# Side-chain replacements in a minibinder against a GatB/YqeY domain-containing protein

The target was a bacterial GatB/YqeY domain-containing protein.

Target sequence: MLLEQIKADSLEARKRNSKEPGVHTRRVSLLGTLYAEASRVGKDAANRPSTDEEVLAVVRKFIKNLDETIAVLQKAGKNTAGQLEEKAILEGYLPRQLSSEELRAAIESIVADLGEKSPKAMGEVMKQLKERYGGQFDGKLASEAARTILNR

Starting binder sequence: SAPPSSPRARREARAVRRRFKELMAEILSDREERRMLRLLERALESGKISAKASDNEIAAFGAKLLLKVQ

Folding the sequences together gives this model.
Amino acid sequence: MLLEQIKADSLEARKRNSKEPGVHTRRVSLLGTLYAEASRVGKDAANRPSTDEEVLAVVRKFIKNLDETIAVLQKAGKNTAGQLEEKAILEGYLPRQLSSEELRAAIESIVADLGEKSPKAMGEVMKQLKERYGGQFDGKLASEAARTILNR
Amino acid sequence: SAPPSSPRARREARAVRRRFKELMAEILSDREERRMLRLLERALESGKISAKASDNEIAAFGAKLLLKVQ
């Protein structure tokens, strides 16, 4: 389960940092904090282990906060290498994300299968996209791409 | 929500300030850090950020404060 994977990765990071002091400090801190926050969701909800869906929501929240931090630091001319490293670590817990090209191809395939290319098909296109690739794309970007394709 | 006047509430607020310093140490100049710590303290007093905030939340809040000192 995803929560136990994060715990194991946190422990492994601590073991590596013990062998190479100072090299893994950021990873140790990030995963320790992530595990604490992710564990708390299920405990607070019903005194149970957090589900994979609950853990993923925490991972996505951490990434959202990092993206905001990175944008501000870049605008301020500050170094973002550490934040980008943290983001890359967190993205490793997400399902594989479709590229823009893959997303467009998936939408075009669904539209072709439906046999209707009009804005009225938007709901069915998004439904099938979610069924096939749920969690692998940004819903806003997907709806924008679908709208463009359905209006051709 | 009660004012943070208890010894425990004060300890928690000091801990948030300490963690903020650690999180932002490699990013901020000393001058920026001092100004942002004053803003953080006011935010803790007003409840804009919880004394129980995670490091991820503290760092994100700190980035927002940086915009104010720019």
């Amino acid at each position: 389960m995803l929560l136990e994977q994060i715990k194991a990765d946190s422990l492994e990071a601590r073991k590596r940092n013990s062998k190479e002091p100072g090299v893994h400090t950021r990873r140790v801190s990030l995963l320790g904090t992530l595990y604490a926050e992710a564990s708390r969701v299920g405990k607070d909800a019903a005194n149970r282990p957090s589900t994979d869906e609950e853990v993923l929501a925490v991972v996505r929240k951490f990434i959202k906060n990092l993206d905001e931090t990175i944008a501000v630091l870049q605008k301020a001319g500050k170094n973002t290498a550490g934040q980008l490293e943290e983001k890359a670590i967190l993205e490793g817990y997400l399902p594989r994300q479709l590229s823009s090209e893959e997303l467009r191809a998936a939408i075009e395939s669904i539209v072709a299968d439906l046999g209707e290319k009009s804005p009225k098909a938007m709901g069915e296109v998004m439904k099938q996209l979610k069924e096939r690739y749920g969690g692998q794309f940004d819903g806003k970007l997907a709806s924008e791409a679908a709208r463009t394709i359905l209006n051709r | 929500s009660a004012p943070p006047s208890s010894p425990r509430a004060r300890r928690e607020a000091r801990a948030v300030r300490r963690r903020f310093k650690e999180l932002m140490a490699e990013i901020l100049s000393d001058r920026e850090e001092r100004r942002m710590l004053r803003l953080l303290e006011r935010a803790l007093e007003s409840g804009k950020i919880s004394a129980k905030a995670s490091d991820n939340e503290i760092a994100a809040f700190g980035a927002k404060l940086l915009l104010k000192v720019q």

All structures and changes in binding described here came from prediction, not from measurement.

## Design 1: A63T

With the starting binder as the template, the replacement A63T made the modelled interaction much weaker. A63, in the binder's third helix, had rested against target T69 and V72, and the threonine version could not be placed reliably on the target. Threonine branches close to the backbone, so it may have been too bulky for this close approach between helices.

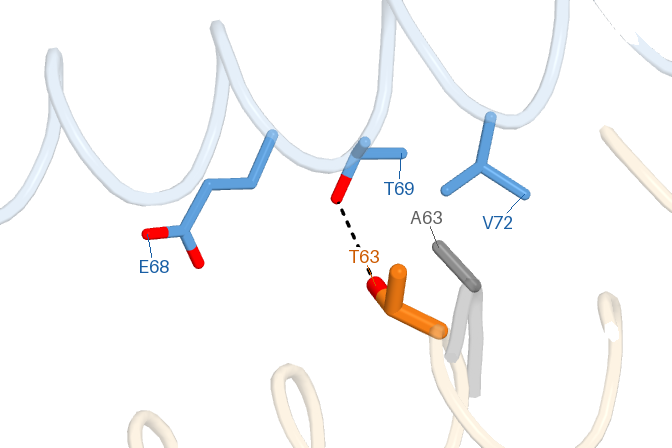
A63T near target E68, T69 and V72, with the old side chain in gray, the new one in orange and target residues in blue. Dashes in these pictures mark polar contacts in a single prediction; the discussion ignores those that don't recur across predictions.

## Design 2: L67F

Predicted binding weakened when L67, also in the third helix, became phenylalanine. Leucine had made a nonpolar contact with target V72, whereas the new design had no dependable binding geometry. Both side chains are hydrophobic, which suggested that the rigid ring was a poorer match in size or shape.

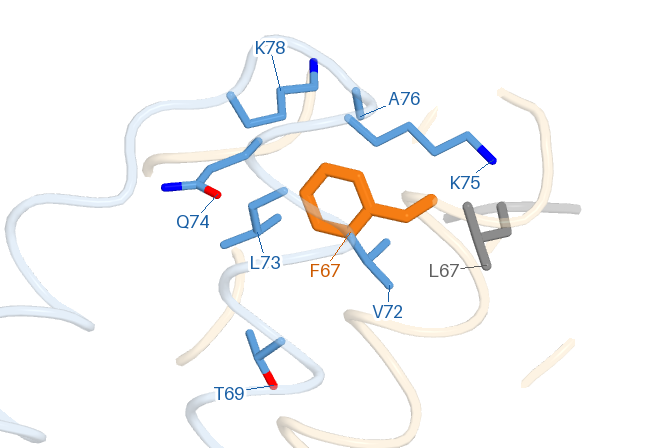
L67F laid onto the template's pose, near target V72, L73, K75 and A76.

## Design 3: I27V and A60L

Together, I27V and A60L made the modelled interaction much stronger. In the binder's first helix, I27 had touched target L73 and K78; valine stayed against K78 and formed a backbone hydrogen bond with it. In the third helix, A60 had reached only target N65, while leucine extended to E68 and T69 as well.

Elsewhere, binder A63 met target L73, binder L66 met target K78, and binder K64 formed a salt bridge with target E68. Leucine plausibly filled space that alanine had left open, but neither replacement was tested alone, so the credit could not be divided. This design became the template, carrying both forward.

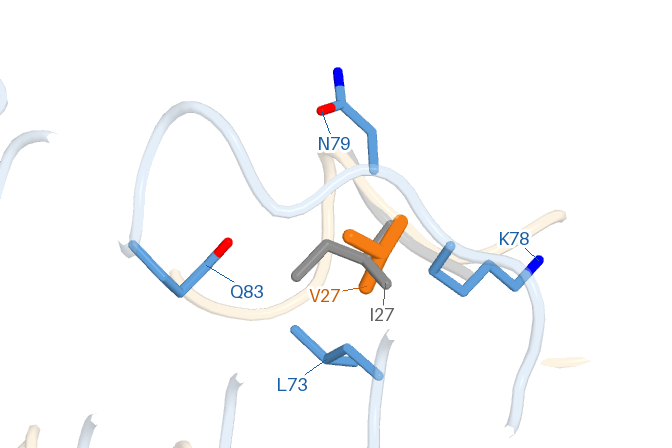
I27V beside target L73, K78, N79 and Q83.

## Design 4: E26F

On the new template, E26F greatly weakened the modelled interaction. Binder E26, in the first helix, had formed a salt bridge with target R26, and phenylalanine found no lasting contact in its place. An aromatic ring can stack against arginine, but this site appeared to need the opposite charge.

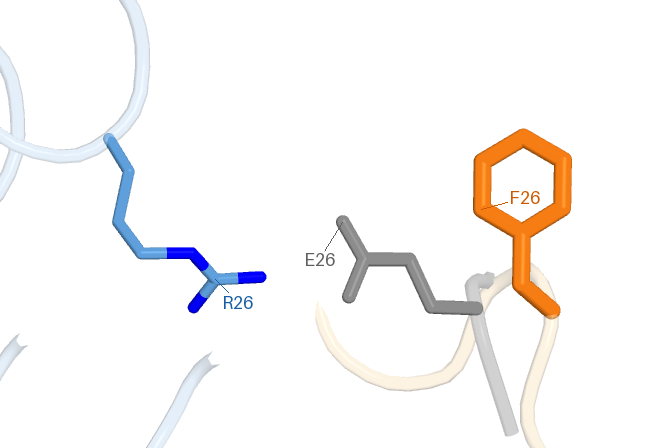
Binder replacement E26F with target R26.

## Design 5: N56D

A much weaker modelled interaction followed the replacement N56D. Near the start of the binder's third helix, N56 had nestled against target F62 and N65, hydrogen bonding to N65 and to the backbone of F62. With aspartate, the binder's placement became uncertain. Aspartate has nearly the same shape but is charged, and stripping water from that charge beside a phenylalanine may have been costly.

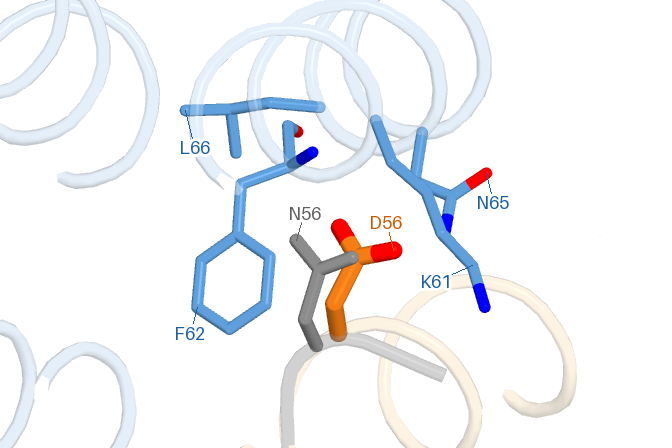
N56D superimposed on the template's pose, with target K61, F62, N65 and L66.

## Design 6: L60P

Replacing L60 with proline left predicted binding far weaker. Leucine had lain across target N65, E68 and T69, and no trustworthy arrangement emerged for the variant. Proline lacks both leucine's reach and the backbone hydrogen needed for helical bonding, so it probably disturbed the binder's third helix as well as the contact.

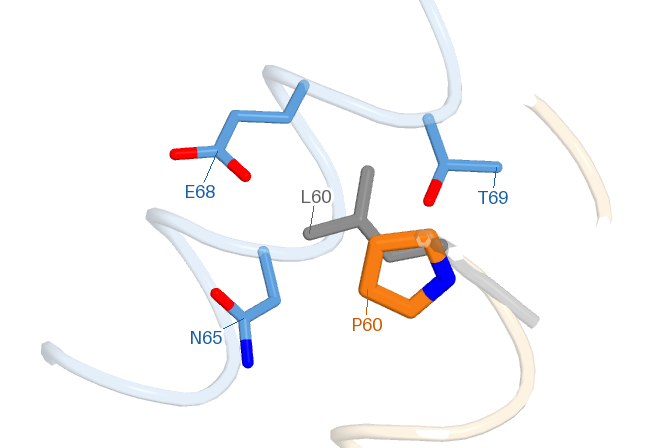
L60P facing target N65, E68 and T69.

## Design 7: M36L and N56D

The modelled interaction became much weaker when M36L was combined with N56D. M36, in the binder's second helix, had no persistent contact with the target, while N56 had hydrogen bonded to target F62 and N65. The new complex was too uncertain to interpret. Because N56D alone had caused a large loss, this design revealed little about M36L.

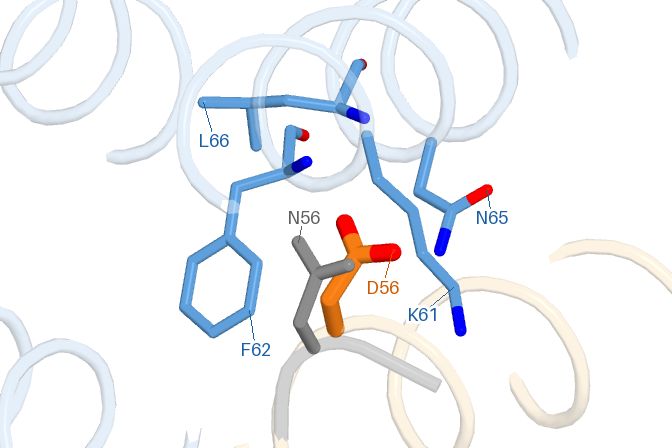
N56D from this pair, laid onto the template's pose near target F62 and N65.

## Design 8: L67K

Lysine in place of L67 weakened the modelled interaction. In the template, leucine had covered target V72, K75 and A76, but lysine retained only V72. Binder Q70 also lost its hydrogen bond to the backbone of target A76. Taken with L67F, this suggested that the patch suited a compact, branched hydrocarbon better than a charged chain or a ring.

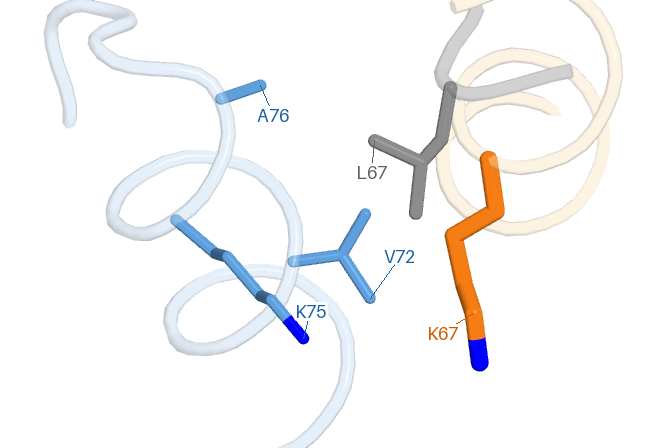
L67K alongside target V72, K75 and A76.

## Design 9: L60Q

L60Q produced a large drop in predicted binding strength. Leucine's contacts with target N65, E68 and T69 gave way to a complex with no reliable orientation. Although those target residues are polar, their side chains also present carbon surfaces, which leucine presumably covered better than glutamine's water-loving amide could.

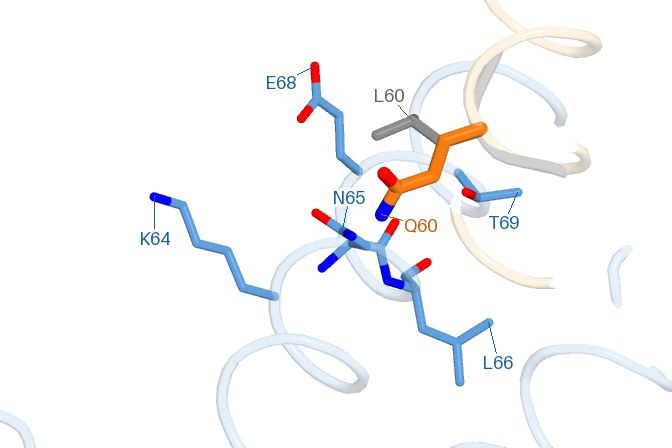
L60Q overlaid on the template's pose, near target N65, E68 and T69.

## Design 10: K64I

With K64I in the binder's third helix, the modelled interaction got weaker. Lysine had leaned on target E68 and V72 and formed a salt bridge with E68, whereas isoleucine only grazed V72. Lysine apparently served a double purpose, offering a long carbon chain for packing and a charged tip for pairing, and a shorter hydrophobic residue could not stand in for it.

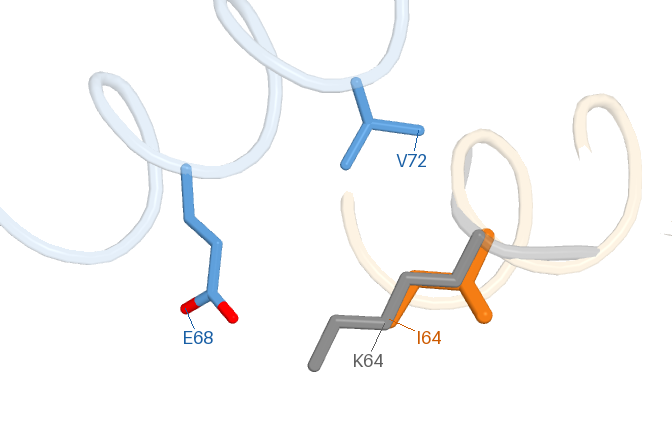
K64I opposite target E68 and V72.

## Design 11: E26F and N56D

Pairing E26F with N56D made the modelled interaction far weaker. The template's E26 had paired with target R26, and its N56 had hydrogen bonded to target F62 and N65. With both replaced, the prediction settled on no convincing placement. Each had been damaging alone, and nothing indicated that one compensated for the other.

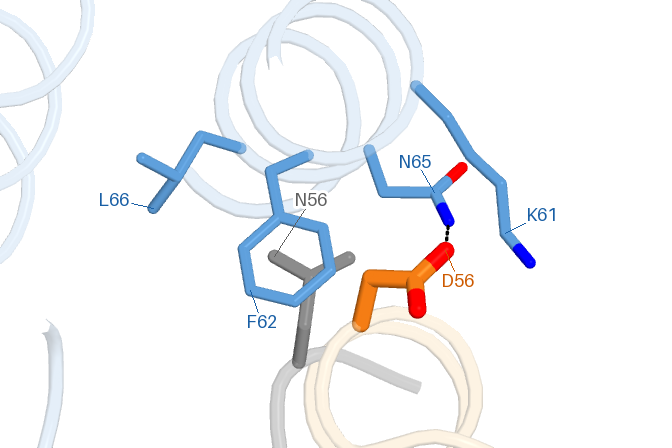
N56D from this pair, among target K61, F62, N65 and L66.

## Design 12: N56M and A59T

The replacements N56M and A59T left the modelled interaction essentially unchanged, and the template was retained. Methionine still lay against target F62 and N65, though without asparagine's hydrogen bonds. Binder residue 59, also in the third helix, only brushed target T69 before and after. Binder S54 and L60 lost contact with target E37 and N65, respectively, and the salt bridge from binder E57 to target K61 disappeared.

These losses did not readily explain an even result. Methionine's nonpolar packing may have offset them, although a contribution from A59T could not be excluded. The contrast with N56D suggested that charge at position 56 was a greater problem than missing hydrogen bonds.

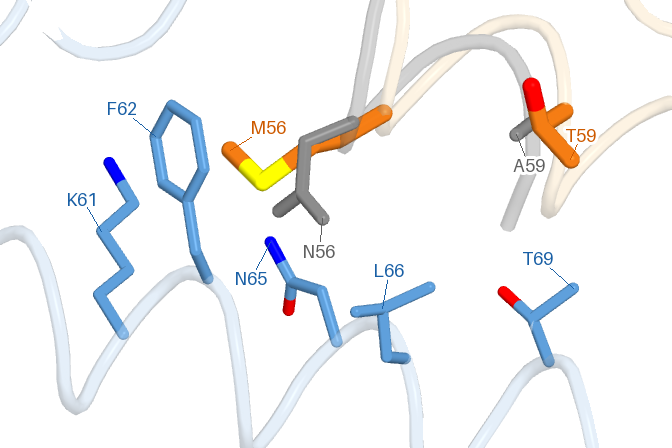
N56M and A59T with target K61, F62, N65, L66 and T69.

## Design 13: Q70D

Changing the binder's C-terminal Q70 to aspartate gave a weaker modelled interaction. From just beyond the third helix, glutamine had touched target A76 and hydrogen bonded to its backbone. Aspartate scarcely reached A76, and binder L67 lost its contact there too. The shorter side chain, unable to donate a hydrogen bond, seemed less able to hold this end in place.

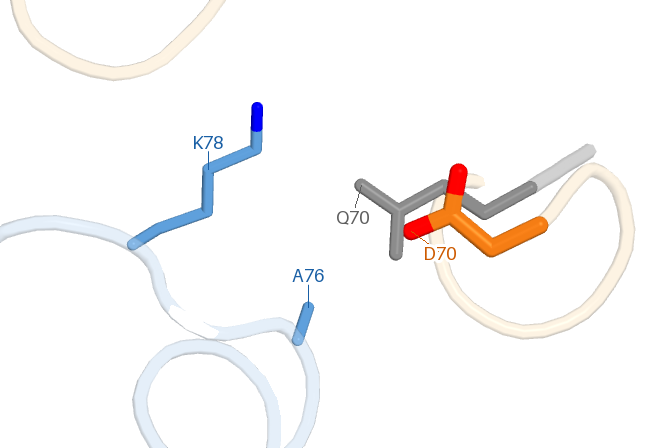
Q70D near target A76 and K78.

## Design 14: P3S and N56D

Predicted binding was much weaker with P3S and N56D together. Position 3, in the binder's N-terminal loop, had no stable target contact as either residue. The binder shifted: D56 left target F62 and N65 for a salt bridge with target R147 and a hydrogen bond to target N151, while binder L60 lost N65. Those attractive local pairings evidently did not make up for disrupting the original interface.

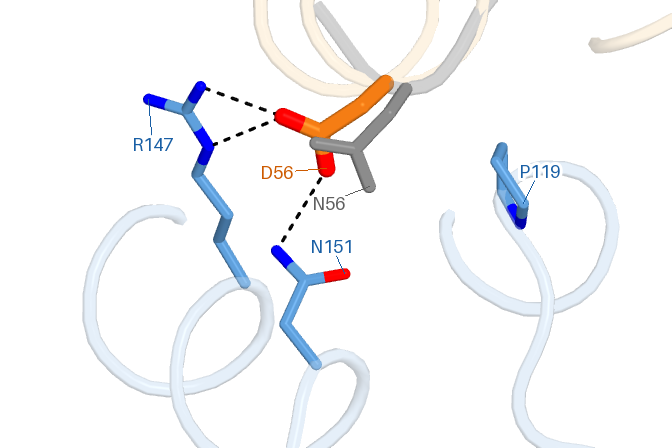
N56D near target P119, R147 and N151, with the old binder laid onto the new pose.

## Design 15: N56D and V69I

Combining N56D with V69I also weakened the modelled interaction sharply. V69, late in the binder's third helix, had not engaged the target consistently, unlike N56 at target F62 and N65. No credible bound arrangement was found. The aspartate was the likely cause, and a slightly larger side chain at position 69 did not rescue it.

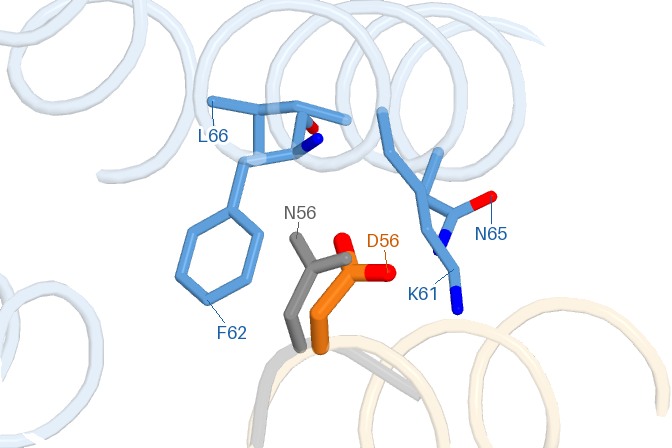
N56D from this pair, placed on the template's pose beside target F62, N65 and L66.

## Design 16: L60Y

Tyrosine at binder position 60 made the modelled interaction much weaker. It kept leucine's contacts with target N65 and E68 and added a hydrogen bond to E68, but no longer touched T69. Binder K64 lost its salt bridge with E68, and binder A63 and L67 parted from target L73 and K75, respectively. Binder E57 also came close to the like-charged target E37. The large ring probably altered how the whole helix sat, at a cost the added bond could not repay.

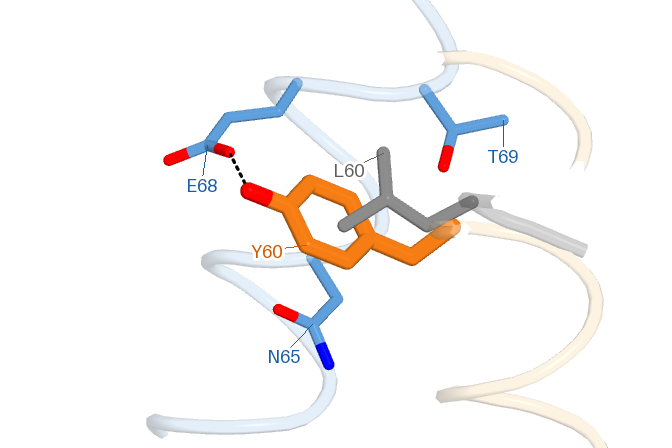
L60Y next to target N65, E68 and T69.

## Design 17: L60N

L60N led to a far weaker modelled interaction. Where leucine had spanned target N65, E68 and T69, asparagine packed only against N65, hydrogen bonding to its backbone and to E68. Further along, binder A63 lost target L73, and binder L67 lost target K75 and A76. As with tyrosine, polar bonding appeared to be a poor exchange for leucine's fit.

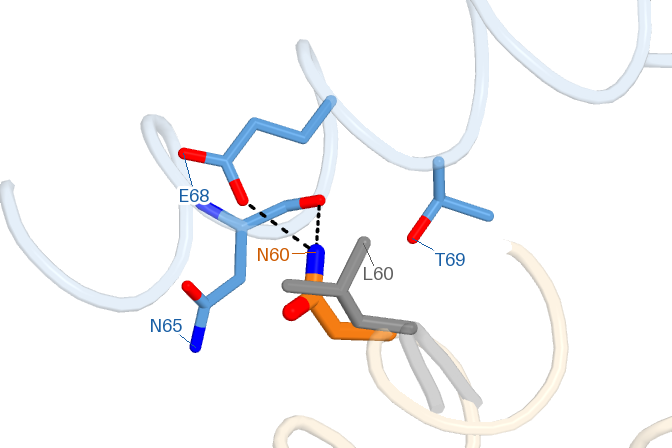
L60N with target N65, E68 and T69.

## Design 18: M36L

On its own, M36L made the modelled interaction stronger, and this design became the template. Neither methionine nor leucine at this second-helix position made sustained contact with the target, so the contacts did not explain the gain. Leucine is less flexible and may have steadied the binder's own fold. In design 7, any such benefit had apparently been masked by N56D.

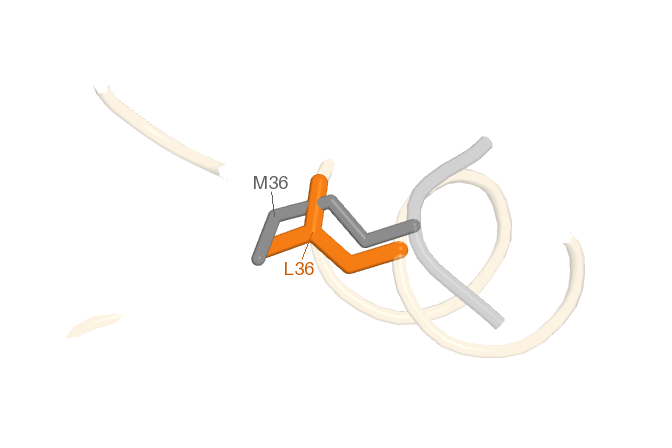
M36L in the binder, with no target residue near enough to be drawn.

## The resulting binder: I27V, M36L and A60L

Design 18 was the best overall, carrying I27V, M36L and A60L. Its interface was predicted with confidence, and its modelled interaction was much stronger than that of the starting binder.

Final binder sequence: SAPPSSPRARREARAVRRRFKELMAEVLSDREERRLLRLLERALESGKISAKASDNEIALFGAKLLLKVQ

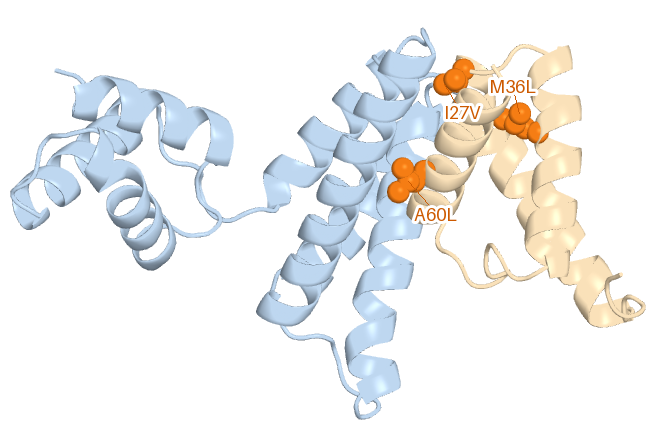
The whole final complex, with the target in pale blue, the binder in pale orange and the side chains changed by I27V, M36L and A60L as orange spheres.

## What the predictions favored for this target

The predictions favored a binder whose third helix lay closely along the target from K61 to A76. Binder position 60 did best with leucine across target N65, E68 and T69, and position 63 with a small alanine, finally against V72 and L73. Position 67 preferred leucine over target V72, K75 and A76. Position 56 suited an uncharged residue beside target F62 and N65: asparagine hydrogen bonded there, and methionine was tolerated alongside A59T.

Around this core, the predictions favored keeping binder E26 paired with target R26, binder K64 with target E68, and binder Q70 with the backbone of target A76. The final model also placed binder V27 against target L73 and K78, with salt bridges from binder E32 to target K78 and binder E57 to target K61, though their separate contributions were untested. Leucine was preferred at binder position 36 despite making no steady contact.

The replacements to avoid, by these predictions, were aspartate at binder position 56 or 70, threonine at 63, phenylalanine or lysine at 67, and proline, tyrosine or a polar amide at 60. Trading the salt bridges at 26 and 64 for hydrophobic side chains was also unfavorable, and new hydrogen bonds did not improve predicted binding when the surrounding packing was lost.